# Antibody replacements at a strand-rich site on a type I restriction enzyme M protein

The site on this type I restriction enzyme M protein poses a mixed chemical problem. It consists mostly of β-strands, where acidic, basic and hydrophobic side chains lie close together, so a binder must accommodate all of them along with the backbone's hydrogen-bonding groups. The binder here is an antibody Fv. All structures are predicted, and each outcome is a computed judgement of the modelled interface, with no experiment behind it.

Target sequence, possibly a single domain: MKARFTTEQPAVSWQPLDNGKVDVTICLNGQEVTEEITQTVEKEQEVTHTETYWEYDFHQFREKAENISQDKVLSKPENYLDYEPVPEKTLEQTVAEQNEQIRMLTECLMEMSEAVYE

Starting design: VH: QVQLQESGPGLVKPSETLSLTCTVSGGSVSSYAWSWIRQPPGKGLEWIGYINPKGYLNYNPSLKSRVTISVDTAKNQFSLNLNSVTAADTAVYYCARNEYDPQFAYYYNNWFDVWGQGTPVTVSS VL: DIVMTQSPLSLPVTPGEPASMSCRSSQSEKDKSYNPLPDWYLQKPGQSPQLLIYLLSKQASGVSDRFSGSGSGTNFTLKISRVEAEDVGVYYCMQSVRGLSTFGPGTKVDIK

In silico complex, binder last:
């Protein structure tokens, strides 16, 4: 992915959030680029001007701080250009875990019931 | 807080010009870029165009031949003219403020952080 | 020119459930997109659209942290960690490229 900025960017931007997550931005292989831009001034007239940007290989994501290491990102940021955050559990996954807990508790209660029988 | 309010006639005859005005309060029309956006009944949003603080304009290519957006700094307003309207131009029309982050190139990244309430326009005989 | 698509077009939900919807931008090789940082808007019934997420993942002022945006390549996702009744409405993604803004068709979120 590419992104253009008006100023140079650090290779890694690490912004902790107050909900236990972190915003990470990766900007690598930067180069200065110049683009000629034509825009309309009044409906009948066009103006051409140049704008200069810094263009990077770019990725931005949000992750739980416990799932990602700042030191590893800083040491090898190129490994994070295609990083996908760990998925959160779905309702179906949560229900499946709760059902398994219910089954385990039911088995425990049946075993306790047998022990008390005597 | 910046507030936007659309005004103009709610009924326009086919082939005539639709003219709308957006009044900006709580801020200066000269400080931001401003957009017009429309929504036909039961349909999605369609961006019409913007004007930026330097007076530069961009228009949706599908509408460009019929659209004029302008600013009146004395009245703190910006306006939309859409020529030669048909029934397809029936929609709710919104004005909106374009915002951007100075670290990013404005030409590539802007969003609409303030919207007017919208004004319905019907094109009918 | 960019074409924005959204999936699903209709998303029935129950309060308390998580919700997820996606947005994709497509473009020709000649019109390569830069800055793949879409914005997301919610239009509640009878209201103007309101900004939720800008620059891919940043929350607009006053927007709950239940809303999160993410993406990879030209594929973007909006998530609601726990749906509330006031989240009903149509969610639009939008991208600006070379001075042109393009909205997706919207994902309508309704309570079951």
């Amino acid at each position: 992915m590419k992104a253009r900025f008006t100023t140079e960017q650090p290779a890694v931007s690490w912004q902790p959030l107050d909900n236990g997550k972190v915003d990470v931005t990766i900007c690598l292989n930067g180069q200065e680029v110049t683009e000629e831009i034509t825009q309309t001034v009044e409906k009948e007239q066009e103006v051409t001007h140049t704008e200069t940007y810094w263009e990077y290989d770019f990725h931005q994501f949000r992750e739980k701080a416990e799932n990602i290491s700042q030191d590893k990102v800083l040491s090898k940021p190129e490994n994070y250009l295609d990083y996908e955050p760990v998925p959160e559990k779905t309702l179906e996954q949560t229900v499946a875990e709760q059902n398994e807990q219910i089954r385990m508790l039911t088995e425990c209660l049946m075993e306790m019931s047998e022990a008390v029988y005597e | 807080q910046v507030q936007l309010q659309e005004s103009g006639p709610g009924l326009v005859k086919p082939s005539e010009t639709l003219s709308l005005t957006c009044t900006v309060s709580g801020g200066s029309v000269s400080s931001y870029a401003w957009s017009w956006i429309r929504q036909p009944p039961g349909k999605g949003l369609e961006w019409i165009g913007y004007i930026n603080p330097k007076g530069y304009l961009n228009y949706n290519p599908s509408l460009k031949s019929r659209v004029t957006i302008s600013v009146d700094t004395a009245k703190n307003q910006f306006s939309l003219n859409l020529n030669s309207v048909t029934a397809a131009d029936t929609a709710v029309y919104y004005c909106a403020r374009n915002e951007y982050d100075p670290q990013f190139a404005y030409y590539y990244n802007n969003w609409f952080d303030v919207w007017g309430q919208g004004t319905p326009v019907t094109v009918s005989s | 020119d960019i074409v924005m698509t959204q999936s699903p077009l209709s998303l029935p939900v129950t309060p308390g459930e998580p919700a997820s919807m996606s947005c994709r931008s497509s473009q020709s090789e000649k019109d390569k997109s830069y800055n793949p940082l879409p914005d997301w808007y919610l239009q509640k019934p009878g209201q103007s659209p309101q900004l939720l997420i800008y620059l891919l993942s940043k929350q607009a002022s006053g927007v709950s942290d239940r809303f999160s945006g993410s993406g990879s390549g030209t594929n973007f996702t909006l998530k609601i960690s726990r749906v509330e009744a006031e989240d009903v409405g149509v969610y639009y993604c939008m991208q600006s490229v070379r001075g042109l803004s393009t909205f997706g068709p919207g994902t309508k979120v309704d309570i079951k």

Numbering is sequential along each chain. H: and L: mark the antibody's heavy and light chains, and unprefixed residues belong to the target. At the start, CDR-H3 meets R4 to T6, E35, I37 and Y53, while CDR-H2 lies along Q39 to V41. The light chain touches K2, R4, E35 and F58.

## 1. Y to D at position L:34

This CDR-L1 replacement is expected to reduce affinity. L:Y34 packs against K2 and R4, whereas L:D34 forms a salt bridge with R4 but sits near E35 and E55. Repulsion and lost packing probably outweigh the new ion pair.

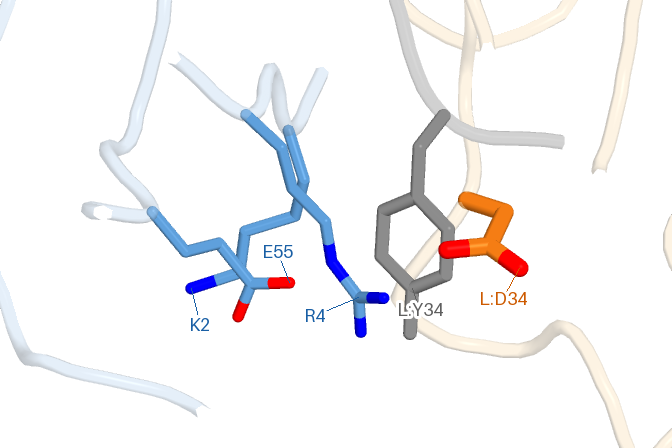
Y to D at L:34 near K2, R4 and E55, with the old side chain gray, the new one orange and target residues blue. The close-ups each come from a single predicted structure, whose polar contacts are dashed; only those that persist from model to model count as bonds in the text.

## 2. Q to W at position H:103

The modelled interface deteriorates sharply with W at this CDR-H3 position. H:Q103 hydrogen-bonds to T6 through its backbone, and the mutant has no reliable docked structure. Tryptophan has the same backbone groups, so its bulk may prevent the loop from presenting them.

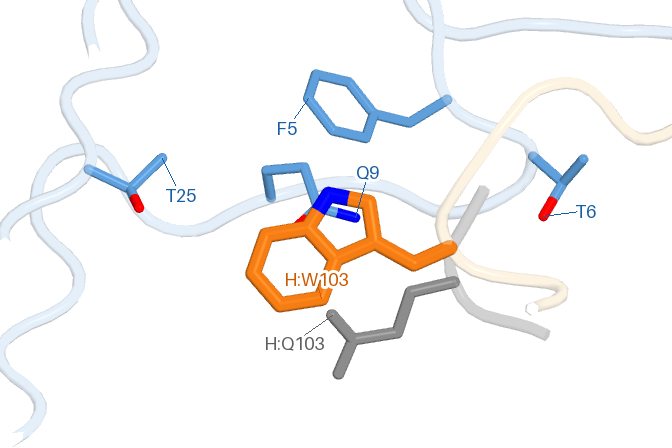
Q to W at H:103 near F5, T6, Q9 and T25.

## 3. Y to Q at position H:107

Predicted binding is improved by this CDR-H3 replacement, and the mutant becomes the best design so far. Both residues pack against I37, so the contacts do not explain the gain. A slimmer, flexible side chain may fit more easily than the ring.

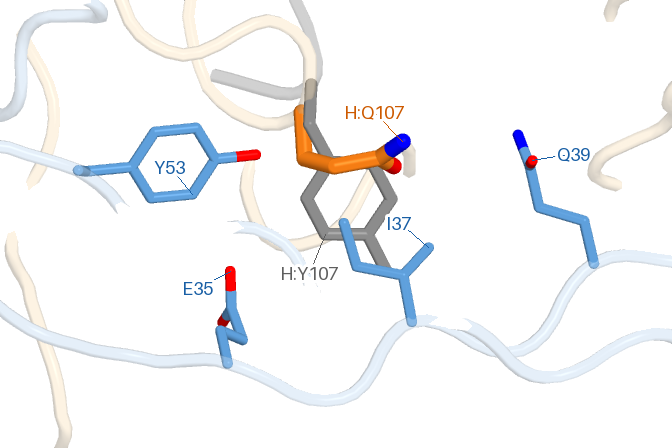
Y to Q at H:107 near E35, I37, Q39 and Y53.

## 4. Q to D at position H:107

Aspartate at the same position is expected to reduce affinity greatly. H:Q107 rests on I37, but the mutant cannot be placed on the target with confidence. A short, charged side chain is plausibly a poor partner for isoleucine, especially with acidic E35 nearby.

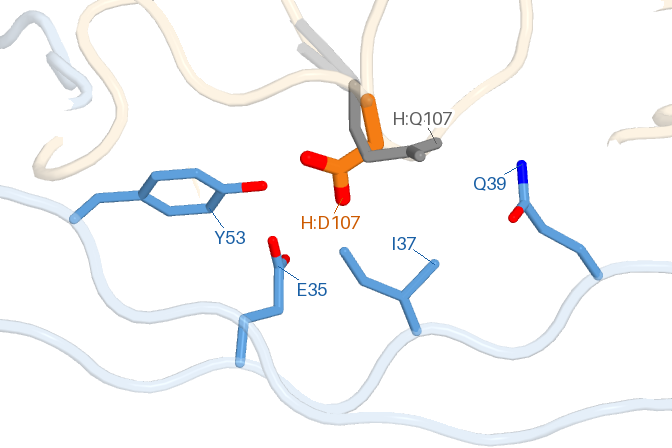
Q to D at H:107, laid onto the earlier design's pose, near E35, I37, Q39 and Y53.

## 5. L to S at position H:57 and A to Q at position H:105

Together these replacements leave predicted binding much reduced. In the best design so far, H:L57 of CDR-H2 pairs backbone to backbone with T40 and packs against it. H:A105 of CDR-H3 pairs likewise with R4 and nestles against R4 and Y53. The mutant's binding mode is uncertain, and neither replacement can be singled out.

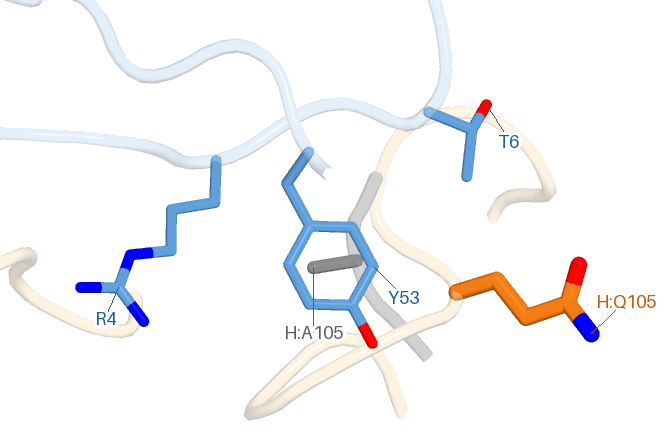
A to Q at H:105, laid onto the earlier design's pose, near R4, T6 and Y53.

## 6. A to V at position H:105

With valine as the only change, the modelled interface deteriorates severely. No dependable pose emerges to compare with alanine's fit against R4 and Y53. The space probably suits a methyl group, with little room for branching so near the paired backbones.

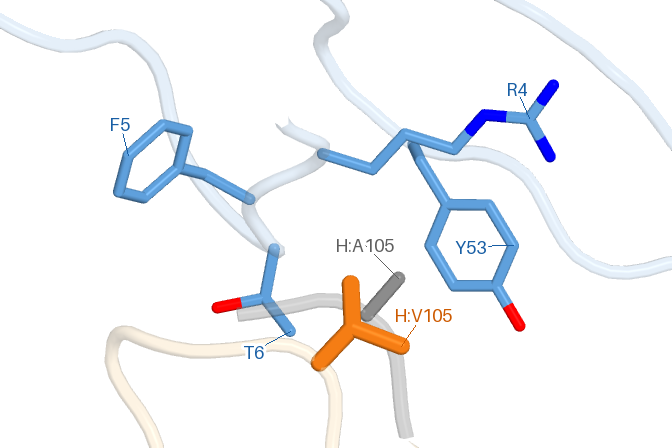
A to V at H:105 near R4, F5, T6 and Y53.

## 7. A to D at position H:105 and S to Q at position L:57

This pair is expected to reduce affinity substantially. H:D105 keeps alanine's contacts and adds a hydrogen bond to Y53. In CDR-L2, where L:S57 only grazes Q60 and R62, L:Q57 packs along Q60 to R62 and hydrogen-bonds with F61 and R62.

However, H:Q103 loses a hydrogen bond to T6, and H:Y108 loses its hold on E35. Disturbance of CDR-H3 may outweigh the added contacts, although neither replacement is tested alone.

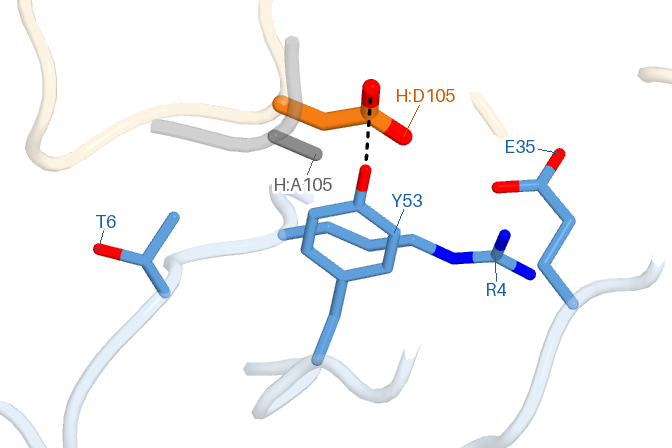
A to D at H:105 near R4, T6, E35 and Y53.

## 8. L to V at position L:56

Predicted binding is reduced when this CDR-L2 side chain is shortened. L:L56 packs against M1, while L:V56 makes no lasting target contact, presumably for lack of reach. New packing of L:N35 on M1 and H:L57 on V41 does not appear to compensate.

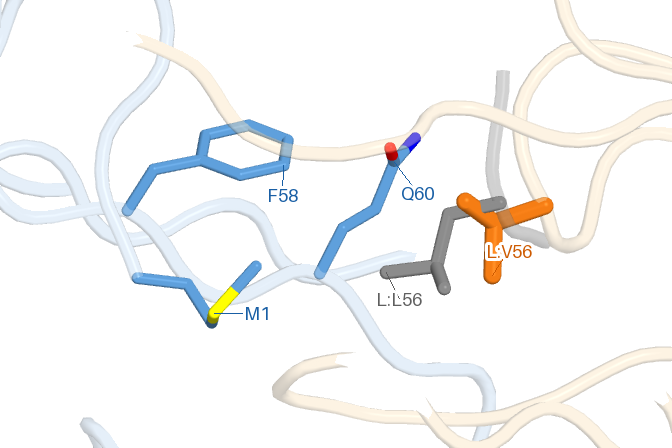
L to V at L:56 near M1, F58 and Q60.

## 9. P to G at position L:36

The modelled interface improves with glycine in CDR-L1, making this mutant the best design so far. Neither residue touches the target consistently, so direct contacts offer no explanation. Removing proline's constraint may help the neighbouring L:Y34 and L:L37 settle against the target.

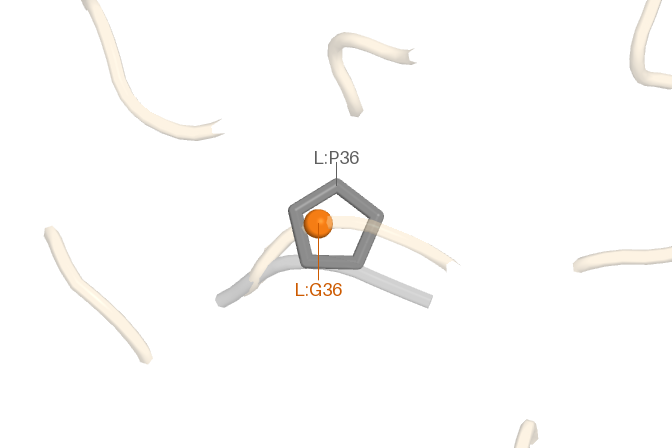
P to G at L:36, with no target residue close enough to be drawn.

## 10. L to K at position H:57 and L to M at position L:37

Predicted binding is essentially unchanged by this pair, and neither replacement is kept. H:K57 retains the backbone pairing and packing with T40, gives up V41 and forms a salt bridge with E44, which H:Y59 now also contacts. In CDR-L1, L:M37 keeps leucine's packing on F58 and reaches M1. These additional contacts bring no clear net benefit.

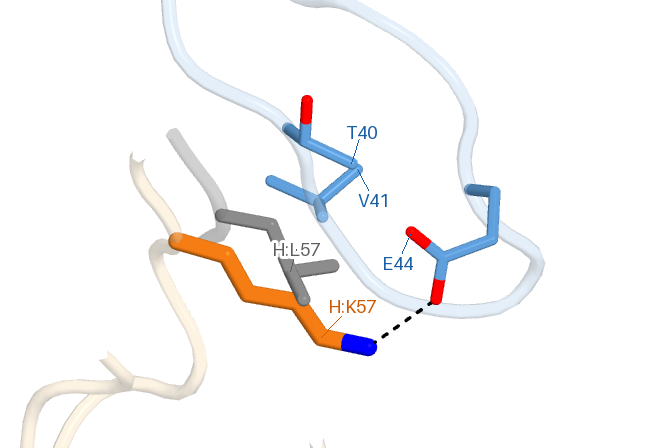
L to K at H:57 near T40, V41 and E44.

## 11. A to V at position H:105

Retested in the design carrying L:G36, valine is again expected to reduce affinity greatly. This time a pose is obtained: H:V105 keeps alanine's contacts with R4 but packs on F5 in place of Y53. H:F104 gains F58, while H:Y50 loses its hydrogen bond to Q39. The larger side chain seems to shift how the heavy chain sits.

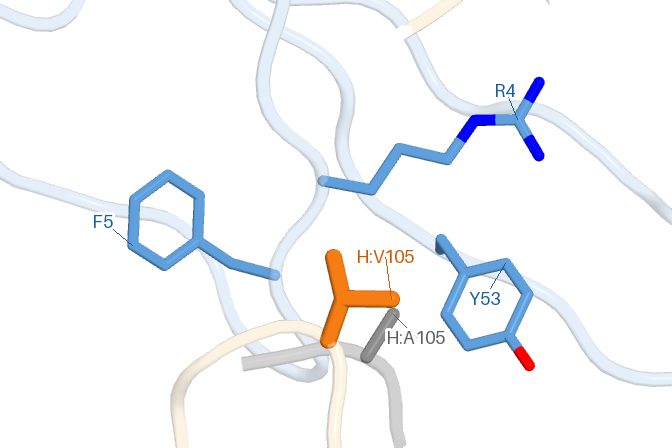
A to V at H:105 near R4, F5 and Y53.

## 12. N to Q at position H:58

Lengthening this CDR-H2 amide leaves predicted binding about the same, so asparagine stays. H:N58 only brushes T38 and Q39, whereas H:Q58 hydrogen-bonds to the T38 backbone and packs on Q39. The cost of ordering a longer side chain may cancel these gains.

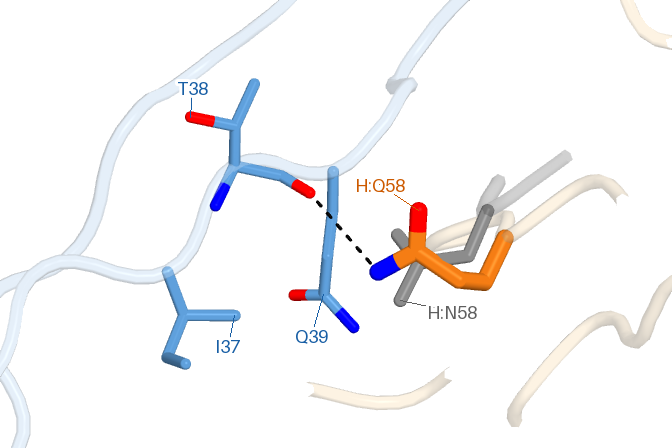
N to Q at H:58 near I37, T38 and Q39.

## 13. L to K at position H:57 and S to L at position L:57

This combination is expected to enhance affinity and becomes the best design so far. H:K57 again keeps T40 and trades V41 for a salt bridge with E44, while H:Y59 engages T40 and E44. L:L57 exchanges serine's hydrogen bond to Q60 for packing on D23, Q60 and F61, plus a backbone hydrogen bond to R62. L:L56 loses contact with M1.

Because H:K57 gives no net gain in mutant 10, the broader packing of L:L57 is a plausible contributor, but no mutant isolates either replacement.

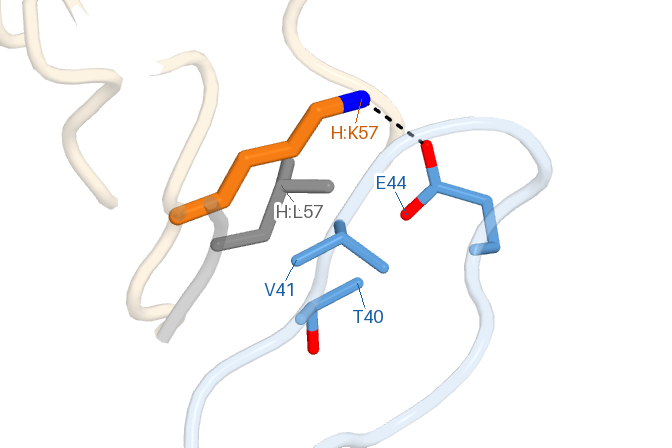
L to K at H:57 near T40, V41 and E44.

## 14. A to V at position H:105 and Q to L at position H:107

The modelled interface deteriorates markedly with these CDR-H3 replacements. H:V105 loses alanine's contacts with R4 and Y53 and lies against T6, while H:L107 leaves I37 and only skims R4. H:Y50 and H:N58 also lose their hydrogen bonds to Q39. The loop appears displaced, consistent with the earlier results for H:V105 alone.

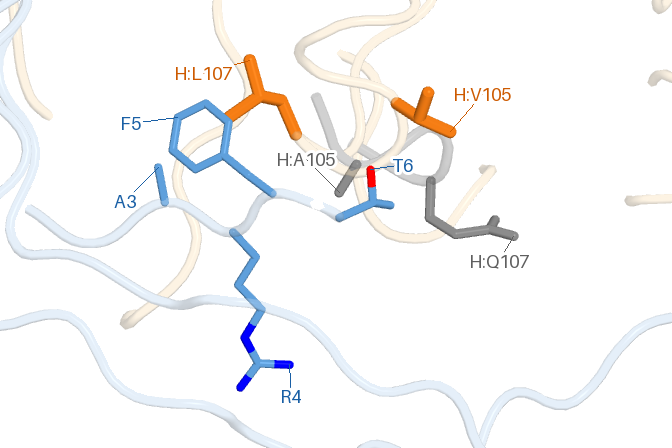
A to V at H:105 and Q to L at H:107 near A3, R4, F5 and T6, with the old binder laid onto the new pose.

## 15. Q to L at position H:107

Leucine alone has no appreciable effect on predicted binding, and glutamine is retained. Both pack against I37, suggesting that an uncharged, medium-sized side chain suffices. This result also points to H:V105 as the main liability in mutant 14.

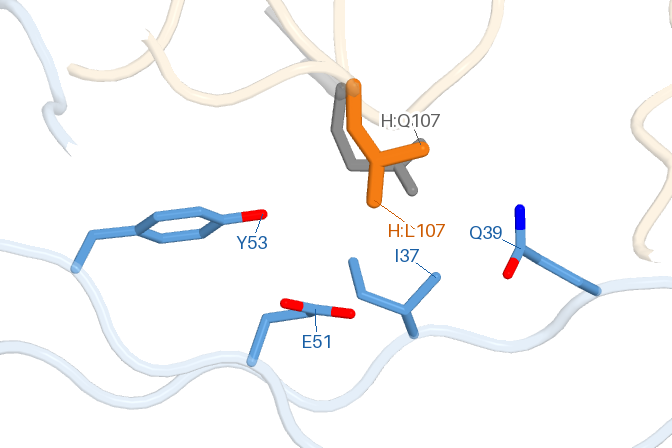
Q to L at H:107 near I37, Q39, E51 and Y53.

## 16. L to R at position L:55

The modelled interface neither improves nor deteriorates appreciably with this CDR-L2 replacement, which is not adopted. Both side chains make only glancing contact with Q60. Gains elsewhere, including a salt bridge from L:K58 to D23, may be offset as H:Y108 releases R4 and L:L37 releases M1.

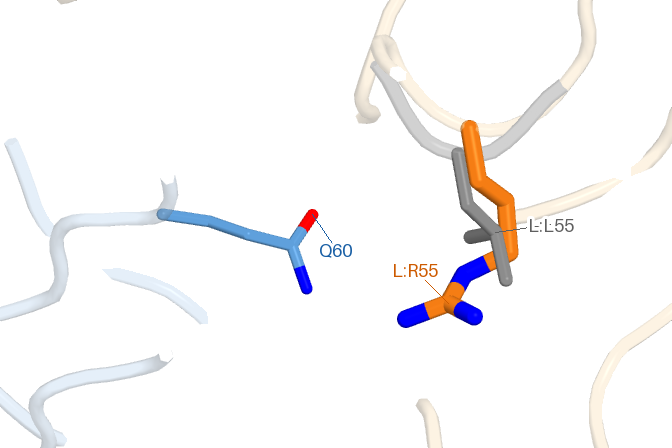
L to R at L:55 near Q60.

## 17. G to E at position H:55

Predicted binding is virtually unchanged by glutamate in CDR-H2, so glycine remains. H:G55 lies at the fringe of T40 to E42, and H:E55 is similarly marginal to T40 and V41. The added charge probably stays in solvent.

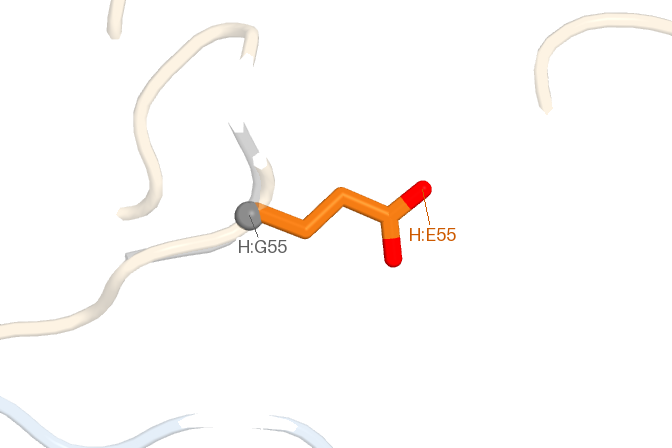
G to E at H:55, with no target residue close enough to be drawn.

## The final design and what the target favors

The best design overall is mutant 13, carrying Y to Q at H:107, P to G at L:36, L to K at H:57 and S to L at L:57. Its interface is modelled with confidence, and its predicted binding is much improved over the start.

Final design: VH: QVQLQESGPGLVKPSETLSLTCTVSGGSVSSYAWSWIRQPPGKGLEWIGYINPKGYKNYNPSLKSRVTISVDTAKNQFSLNLNSVTAADTAVYYCARNEYDPQFAYQYNNWFDVWGQGTPVTVSS VL: DIVMTQSPLSLPVTPGEPASMSCRSSQSEKDKSYNGLPDWYLQKPGQSPQLLIYLLLKQASGVSDRFSGSGSGTNFTLKISRVEAEDVGVYYCMQSVRGLSTFGPGTKVDIK

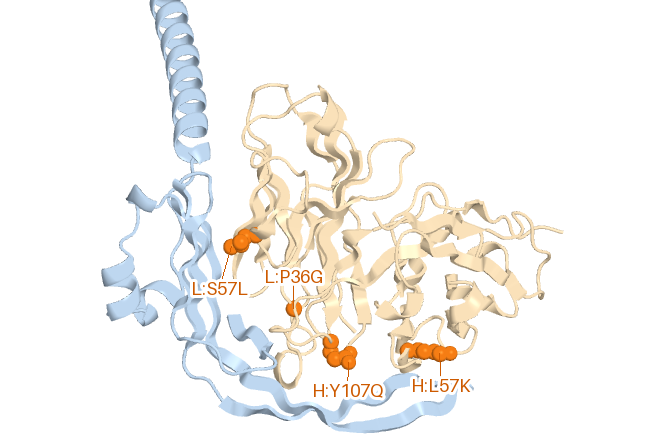
The final complex, with the target pale blue, the binder pale orange and side chains that differ from the start as orange spheres.

The predictions favor an interface built on backbone pairing: H:Q103 with T6, H:A105 with R4 and H:K57 with T40. In CDR-H3, they favor alanine at H:105 and an uncharged, medium-sized residue such as Q or L at H:107 against I37. The final model also uses H:F104 to cover F5, H:Y108 to hold R4 and E35, and H:Y50 and H:N58 to hydrogen-bond to Q39.

On the light chain, the predictions favor tyrosine over aspartate at L:34, leucine over valine at L:56 and glycine over proline at L:36. Leucine at L:57, against Q60 and F61, is favored jointly with lysine at H:57, which reaches E44.

They argue against tryptophan at H:103, aspartate at H:107 or L:34, and enlarging H:105, since every mutant that does so fares far worse. Extra salt bridges or hydrogen bonds do not reliably improve predicted binding, and the safer choices appear to be those that preserve the seating of CDR-H3.